The surface this binder covers is one face of a beta sheet, along with its edge strand and neighboring loops, on S-adenosylmethionine decarboxylase proenzyme from Moraxellaceae. The 64-residue minibinder lays its first helix across that face and pairs its third strand with the edge. All structures and changes in binding described here come from computation, not experiment.

Target sequence: MKNSLSNKNSSNATATNPQSSSHDNPMTGKHILAEFWQCQCDPQLLTSSQPLLELLIEAVEQAGLTLVGHAVHEFEQHVTQACNNSNDSEVNSQRSSQGQTSGVTLTLLLAESHLCLHTWGEYQTVTMDVYVCNVANENSSKADALFNACLQLFKPSQHHVNSVSRQHNIPNNFQH

Starting binder: RSSLEEEAAYHLRMQLQYLQKRDGIPVATIDKEYVYDEETGKEYAVFIARDKDGNEIMVLELKI

Predicted structure:
Amino acid sequence: MKNSLSNKNSSNATATNPQSSSHDNPMTGKHILAEFWQCQCDPQLLTSSQPLLELLIEAVEQAGLTLVGHAVHEFEQHVTQACNNSNDSEVNSQRSSQGQTSGVTLTLLLAESHLCLHTWGEYQTVTMDVYVCNVANENSSKADALFNACLQLFKPSQHHVNSVSRQHNIPNNFQH
Amino acid sequence: RSSLEEEAAYHLRMQLQYLQKRDGIPVATIDKEYVYDEETGKEYAVFIARDKDGNEIMVLELKI
Repeated sequence: MKNSLSNKNSSNATATNPQSSSHDNPMTGKHILAEFWQCQCDPQLLTSSQPLLELLIEAVEQAGLTLVGHAVHEFEQHVTQACNNSNDSEVNSQRSSQGQTSGVTLTLLLAESHLCLHTWGEYQTVTMDVYVCNVANENSSKADALFNACLQLFKPSQHHVNSVSRQHNIPNNFQH
Repeated sequence: RSSLEEEAAYHLRMQLQYLQKRDGIPVATIDKEYVYDEETGKEYAVFIARDKDGNEIMVLELKI
């Protein structure tokens, strides 16, 4: 039995007006932040940018979101056979002061939204966030669909999710 | 157009900061060019980040 909502109370309002006016404000959005652990996916999804990018672009389209741009970087696996000279060698290009891990970092730019995702191949770990802005239409369910597609892609045995409503103006349900 | 390109540039800069923090990858230049694909009729803004030796670190393609 899933125990996903151990303390999910009803909203703090007695009458959640179905008009959901706070969801229609252009200054509102939904931000899903997650960590995936012990990912049981194909290891190449954690280390190779091209297969991951292709699957994420498809997931974006299936969620009904519009891709407008992307940026991706694949971290090289740094083996100790890298150049050992430090002065005139490009030490930063071969080795950093941080521990080196294989992985991918990417951002998918969506219409008024984004997906950002970082993987660590050695730890079978993904961190990711999906942000959608509700400019004229509700995009929050599309953010959920994209997040669930990521769950299905990476197949983590454990994960953590934090979902946040973003807005600049005080919602009506904060007034006394 | 310039609002979308500014947003893309912001996200690219955030990614480049992440690269620096995680792997120490230095970025020396960011160039922008516009590309038109006559067969599809689509235009792109392409942002190219390079290190000091001219190697591409990250490329952001933006449909405009």

The target's edge strand runs from V68 to H73, with F75 in the loop beyond, and its sheet face includes T105, T107, L109, H114, H118 and W120. Mutations are always in the binder, and each candidate is made from and compared with the current lead, initially the starting design.

The first candidate has Y to A at position 18, where the helix rests a tyrosine against target F75, T105 and H118. The mutation is computed to be strongly unfavorable, and no reliable binding pose emerges. Alanine probably leaves empty the space that the ring fills between those residues.

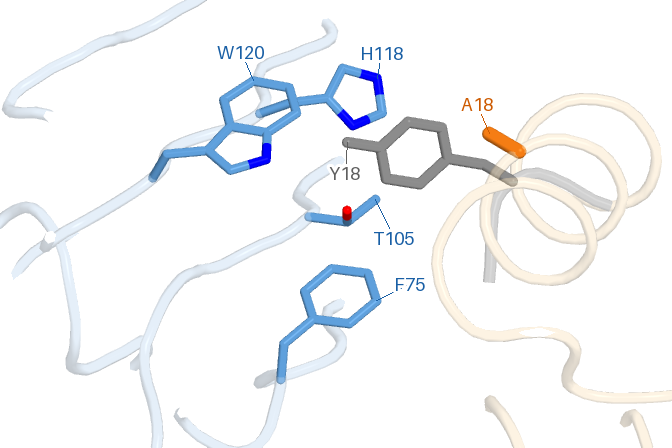
Y to A at position 18, with the old side chain gray, the new one orange, and target F75, T105, H118 and W120 blue. Each close-up shows one of several predicted models, with close polar atoms joined by dashes; the text counts only contacts that most of the models share.

Next is H to L at position 11, whose histidine lies on target T107, L109 and H114. The modelled interface deteriorates sharply, leaving the binder's placement uncertain. This patch is partly polar and may suit a flat, polar ring better than a branched hydrocarbon.

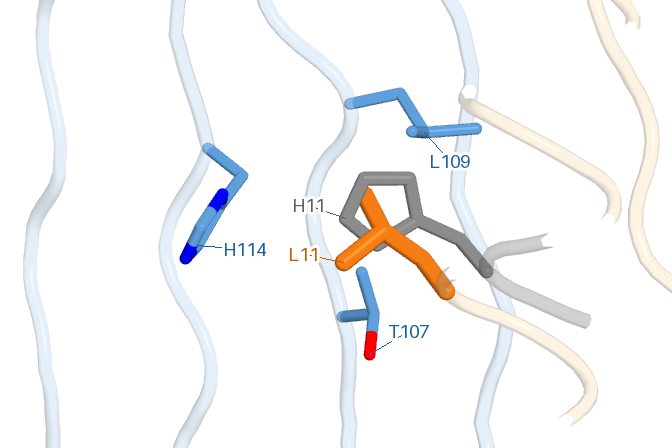
H to L at position 11, beside target T107, L109 and H114.

On the binder's strand, L to E at position 62 replaces a leucine that touches target V68. The candidate is far inferior by the score and has no dependable pose. A likely cause is the cost of pulling a carboxylate out of water to face a valine.

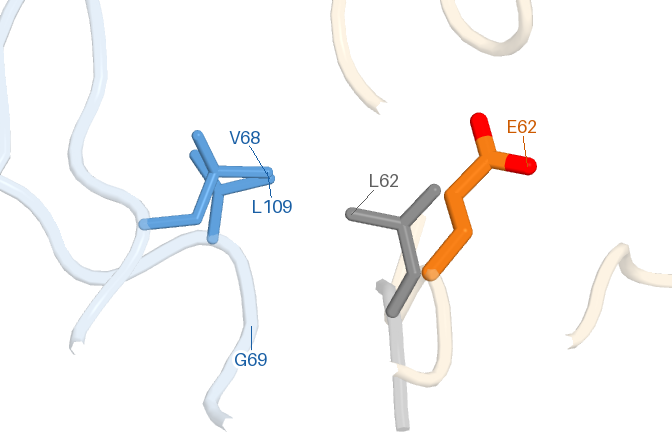
L to E at position 62, with target V68, G69 and L109.

M to P at position 58 changes a strand residue that sits against target A71, V72 and H73. This is computed to be highly unfavorable, with no convincing complex. Proline lacks a backbone NH and fits strands poorly, so it may disturb the pairing as well as remove the methionine's packing.

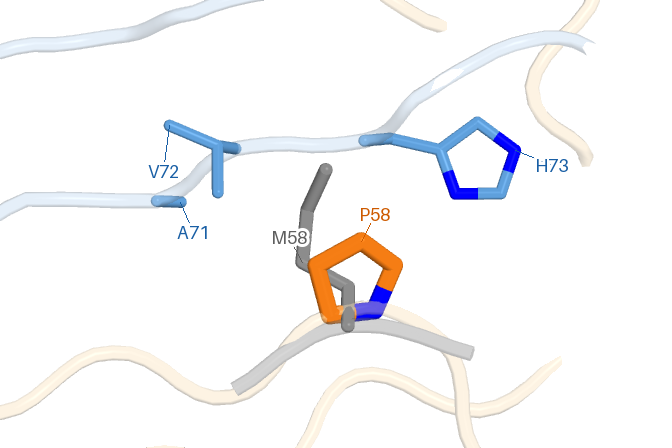
M to P at position 58, alongside target A71, V72 and H73.

A to M at position 8 enlarges a helix residue that only grazes target L109. The modelled interface deteriorates badly, and the methionine's contacts cannot be read with confidence. There may simply be too little room for a long side chain here.

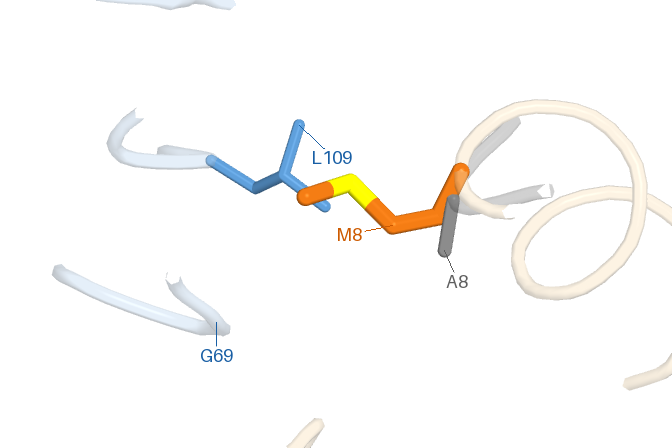
A to M at position 8, overlaid on the earlier design's pose, with target G69 and L109.

With L to P at position 19, the residue replaced is a leucine that meets target H73 and F75. By the score the candidate is much inferior, and its docking is unresolved. Proline probably distorts the helix while also giving up the leucine's nonpolar contact.

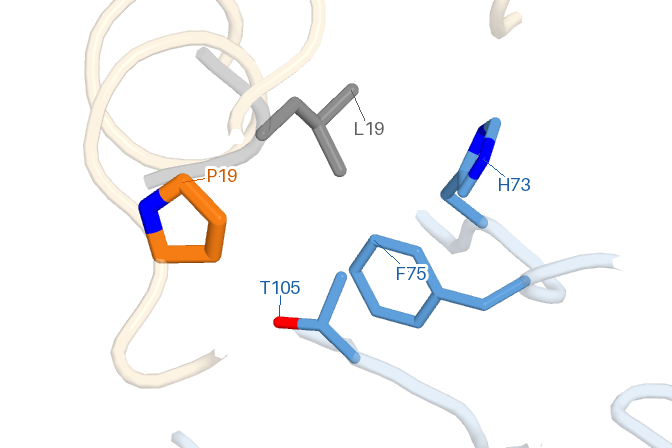
L to P at position 19, placed on the earlier design's pose, with target H73, F75 and T105.

L to M at position 60 alters a strand residue lying against target A71 and L109. The modelled interface improves, and this candidate becomes the current lead, so M60 is carried forward. Methionine keeps those partners and also reaches target H70. Its longer, flexible chain plausibly fits the edge of the sheet more closely while remaining nonpolar.

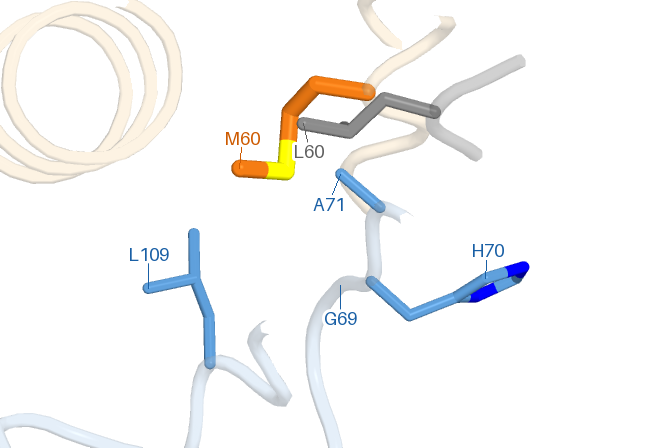
L to M at position 60, among target G69, H70, A71 and L109.

E to D at position 61 shortens a residue whose backbone hydrogen-bonds to the backbone of target H70. The mutation is computed to be roughly neutral, and the current lead keeps E61. Aspartate makes the same bond, and binder Q15 picks up contact with target L106. The tolerance makes sense for an interaction made by main-chain atoms.

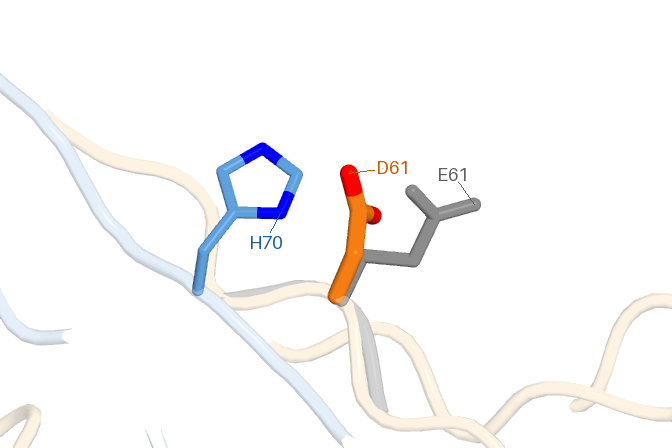
E to D at position 61, next to target H70.

Back on the helix, R to W at position 22 replaces an arginine that leans on target F75 and W120 and hydrogen-bonds to the backbone of T119. The result is far inferior by the score, with no trustworthy pose. Although the neighbors are aromatic, a rigid indole probably cannot reproduce arginine's reach and hydrogen-bonding geometry.

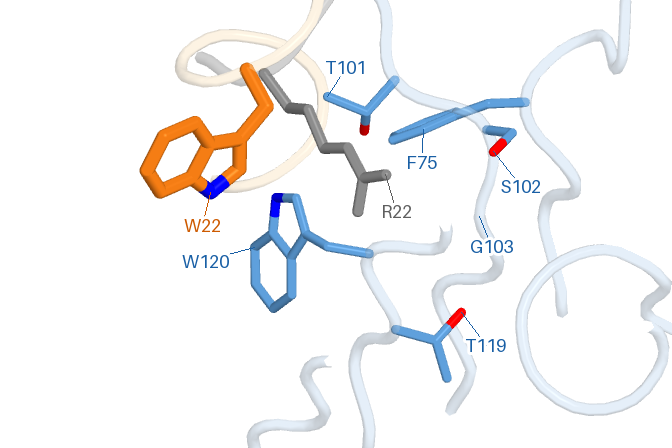
R to W at position 22, with target F75, T101, S102, G103, T119 and W120.

H to T at position 11 revisits the histidine over target T107, L109 and H114. This is computed to be very unfavorable, and the binder cannot be placed reliably. Threonine is polar but short, and a weak helix former. Taken with the leucine result, this suggests that the ring's shape matters and that neither polarity nor hydrophobicity alone replaces it.

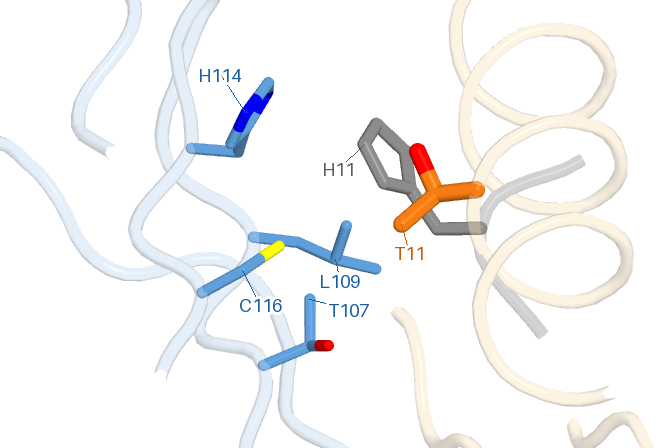
H to T at position 11, near target T107, L109, H114 and C116.

L to S at position 19 puts a small hydroxyl side chain where leucine contacts target H73 and F75. The modelled interface deteriorates greatly. Serine still touches F75 but loses H73, and binder M58 loses target V72. New contacts from binder Q15 to target L106 and binder Y18 to target W120 do not compensate, which points to a need for nonpolar bulk at position 19.

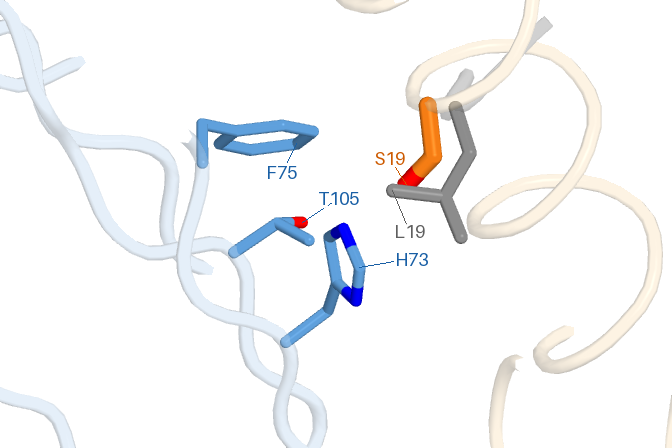
L to S at position 19, with target H73, F75 and T105.

V to Y at position 59 concerns a strand residue with only marginal contact to target H70, A71 and V72. The candidate is much inferior by the score. Tyrosine is just as peripheral, while binder M60 loses its contact with target H70. That hints at a shift in the strand, but the contacts do not really explain so large an effect.

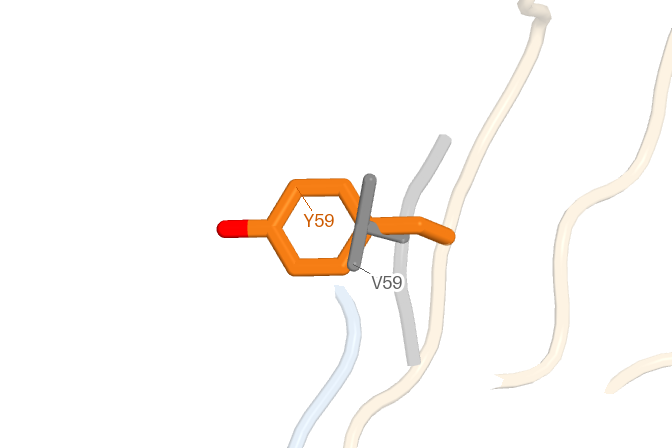
V to Y at position 59, with no target residue near enough to be drawn.

Y to Q at position 18 swaps the ring against target F75, T105 and H118 for a flexible amide. The mutation is computed to be strongly unfavorable and yields no clear binding mode. Since neither glutamine nor alanine substitutes, the broad aromatic surface is probably what counts.

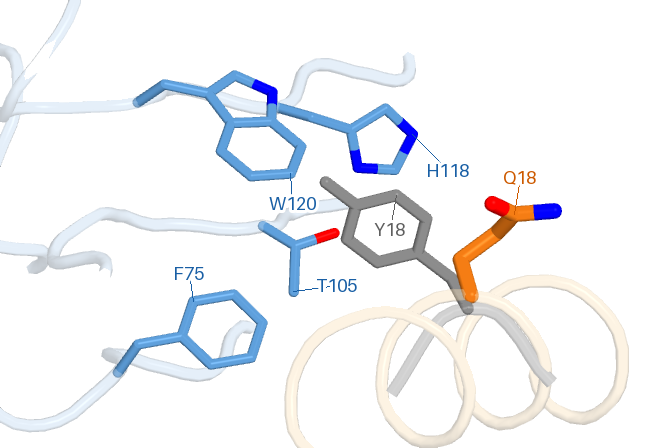
Y to Q at position 18, superimposed on the earlier design's pose, with target F75, T105, H118 and W120.

M to N at position 58 puts a short amide in place of the methionine along target A71, V72 and H73. The modelled interface deteriorates severely, and no pose is credible. Asparagine may be too short, too polar or both for this stretch of the edge strand.

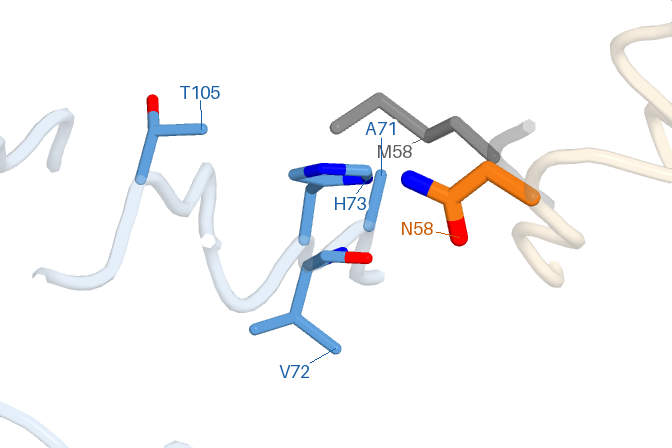
M to N at position 58, overlaid on the earlier design's pose, with target A71, V72, H73 and T105.

M to Q at position 58 offers the same target residues, A71 to H73, an amide closer to methionine's length. By the score it is far inferior, again without a settled pose. Length alone therefore seems insufficient: proline, asparagine and glutamine all lack methionine's extended nonpolar surface.

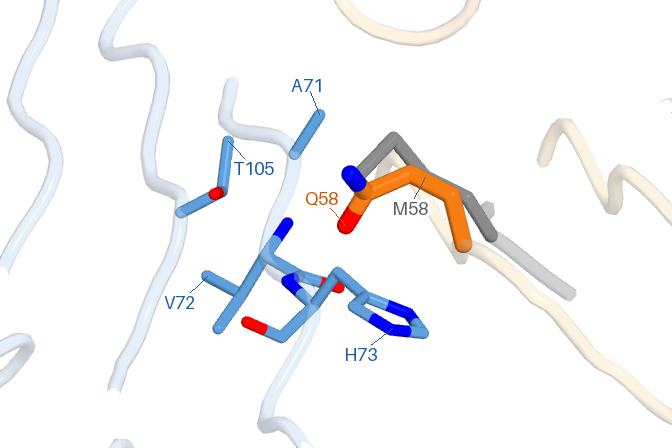
M to Q at position 58, beside target A71, V72, H73 and T105.

D to P at position 23 changes a helix residue that touches target F75. This is computed to be highly unfavorable, and the arrangement of the complex becomes uncertain. Proline may deform the turn that also positions binder R22, so the result says little about whether the aspartate's charge matters.

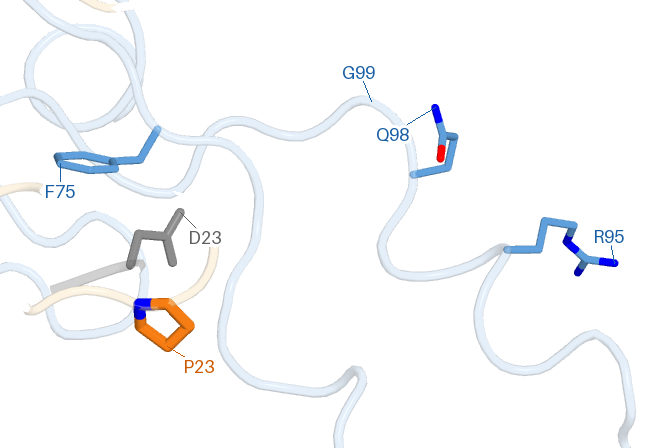
D to P at position 23, with target F75, R95, Q98 and G99.

M to R at position 60 replaces the methionine in contact with target H70, A71 and L109. The modelled interface deteriorates steeply, with no reliable docking. Arginine is also long and flexible, but it would probably bury a charge in a spot that accommodates nonpolar leucine and methionine.

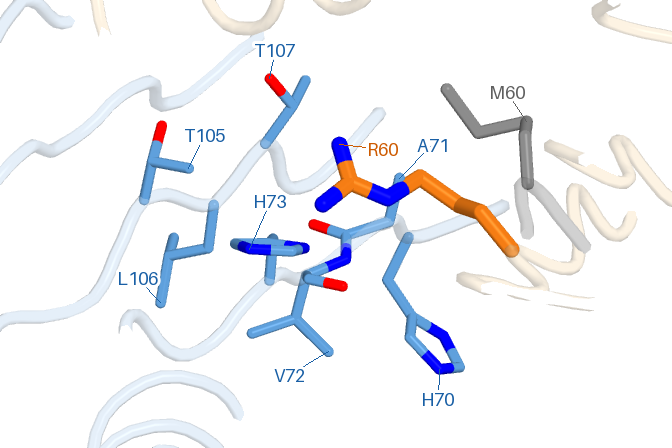
M to R at position 60, placed on the earlier design's pose, with target H70 to H73 and T105 to T107.

L to I at position 19 moves the branch point of the side chain that rests on target H73 and F75. The candidate is superior by the score and becomes the current lead. Isoleucine retains those contacts and adds target T105, while binder Q15 gains packing against target L106. Unlike serine or proline, it preserves leucine's nonpolar bulk, and its shape apparently fits the sheet better.

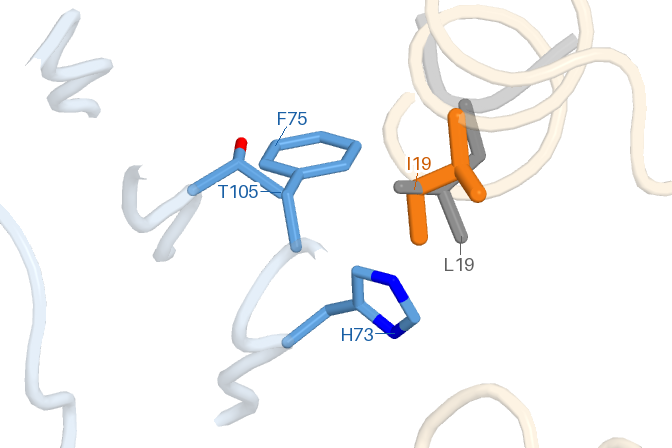
L to I at position 19, with target H73, F75 and T105.

The best design overall thus combines L to M at position 60 with L to I at position 19. It is far superior to the starting binder by the score, and its interface is predicted with confidence.

Final binder: RSSLEEEAAYHLRMQLQYIQKRDGIPVATIDKEYVYDEETGKEYAVFIARDKDGNEIMVMELKI

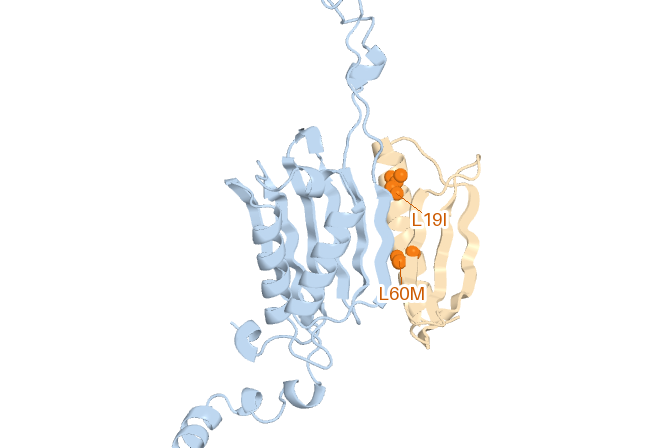
The whole final complex, with the target pale blue, the binder pale orange and the side chains that differ from the start as orange spheres.

On the sheet face, the predictions favor a helix with histidine at position 11 over target T107, L109 and H114, and a cluster around target F75: an aromatic ring at 18, a bulky aliphatic residue at 19 (isoleucine is the best of those tried) and arginine at 22, which also reaches target W120 and the T119 backbone. Binder Q15 hydrogen-bonds to target T105, T107 and the L106 backbone, so it looks worth keeping, although no candidate tests it.

Along the edge, they favor a strand whose backbone at positions 57, 61 and 63 bonds to target H73, H70 and V68, supported by nonpolar side chains: methionine at 58 and 60, and leucine at 62. Position 61 accepts either acidic residue, though in the final model the glutamate side chain also engages target H70. The predictions argue against proline in the contacting helix or strand, amides at 58, charges at 60 or 62, smaller side chains at 18 or 19, and added bulk such as methionine at 8, tryptophan at 22 or tyrosine at 59. The computed gains come from modestly reshaping nonpolar residues that already touch the target.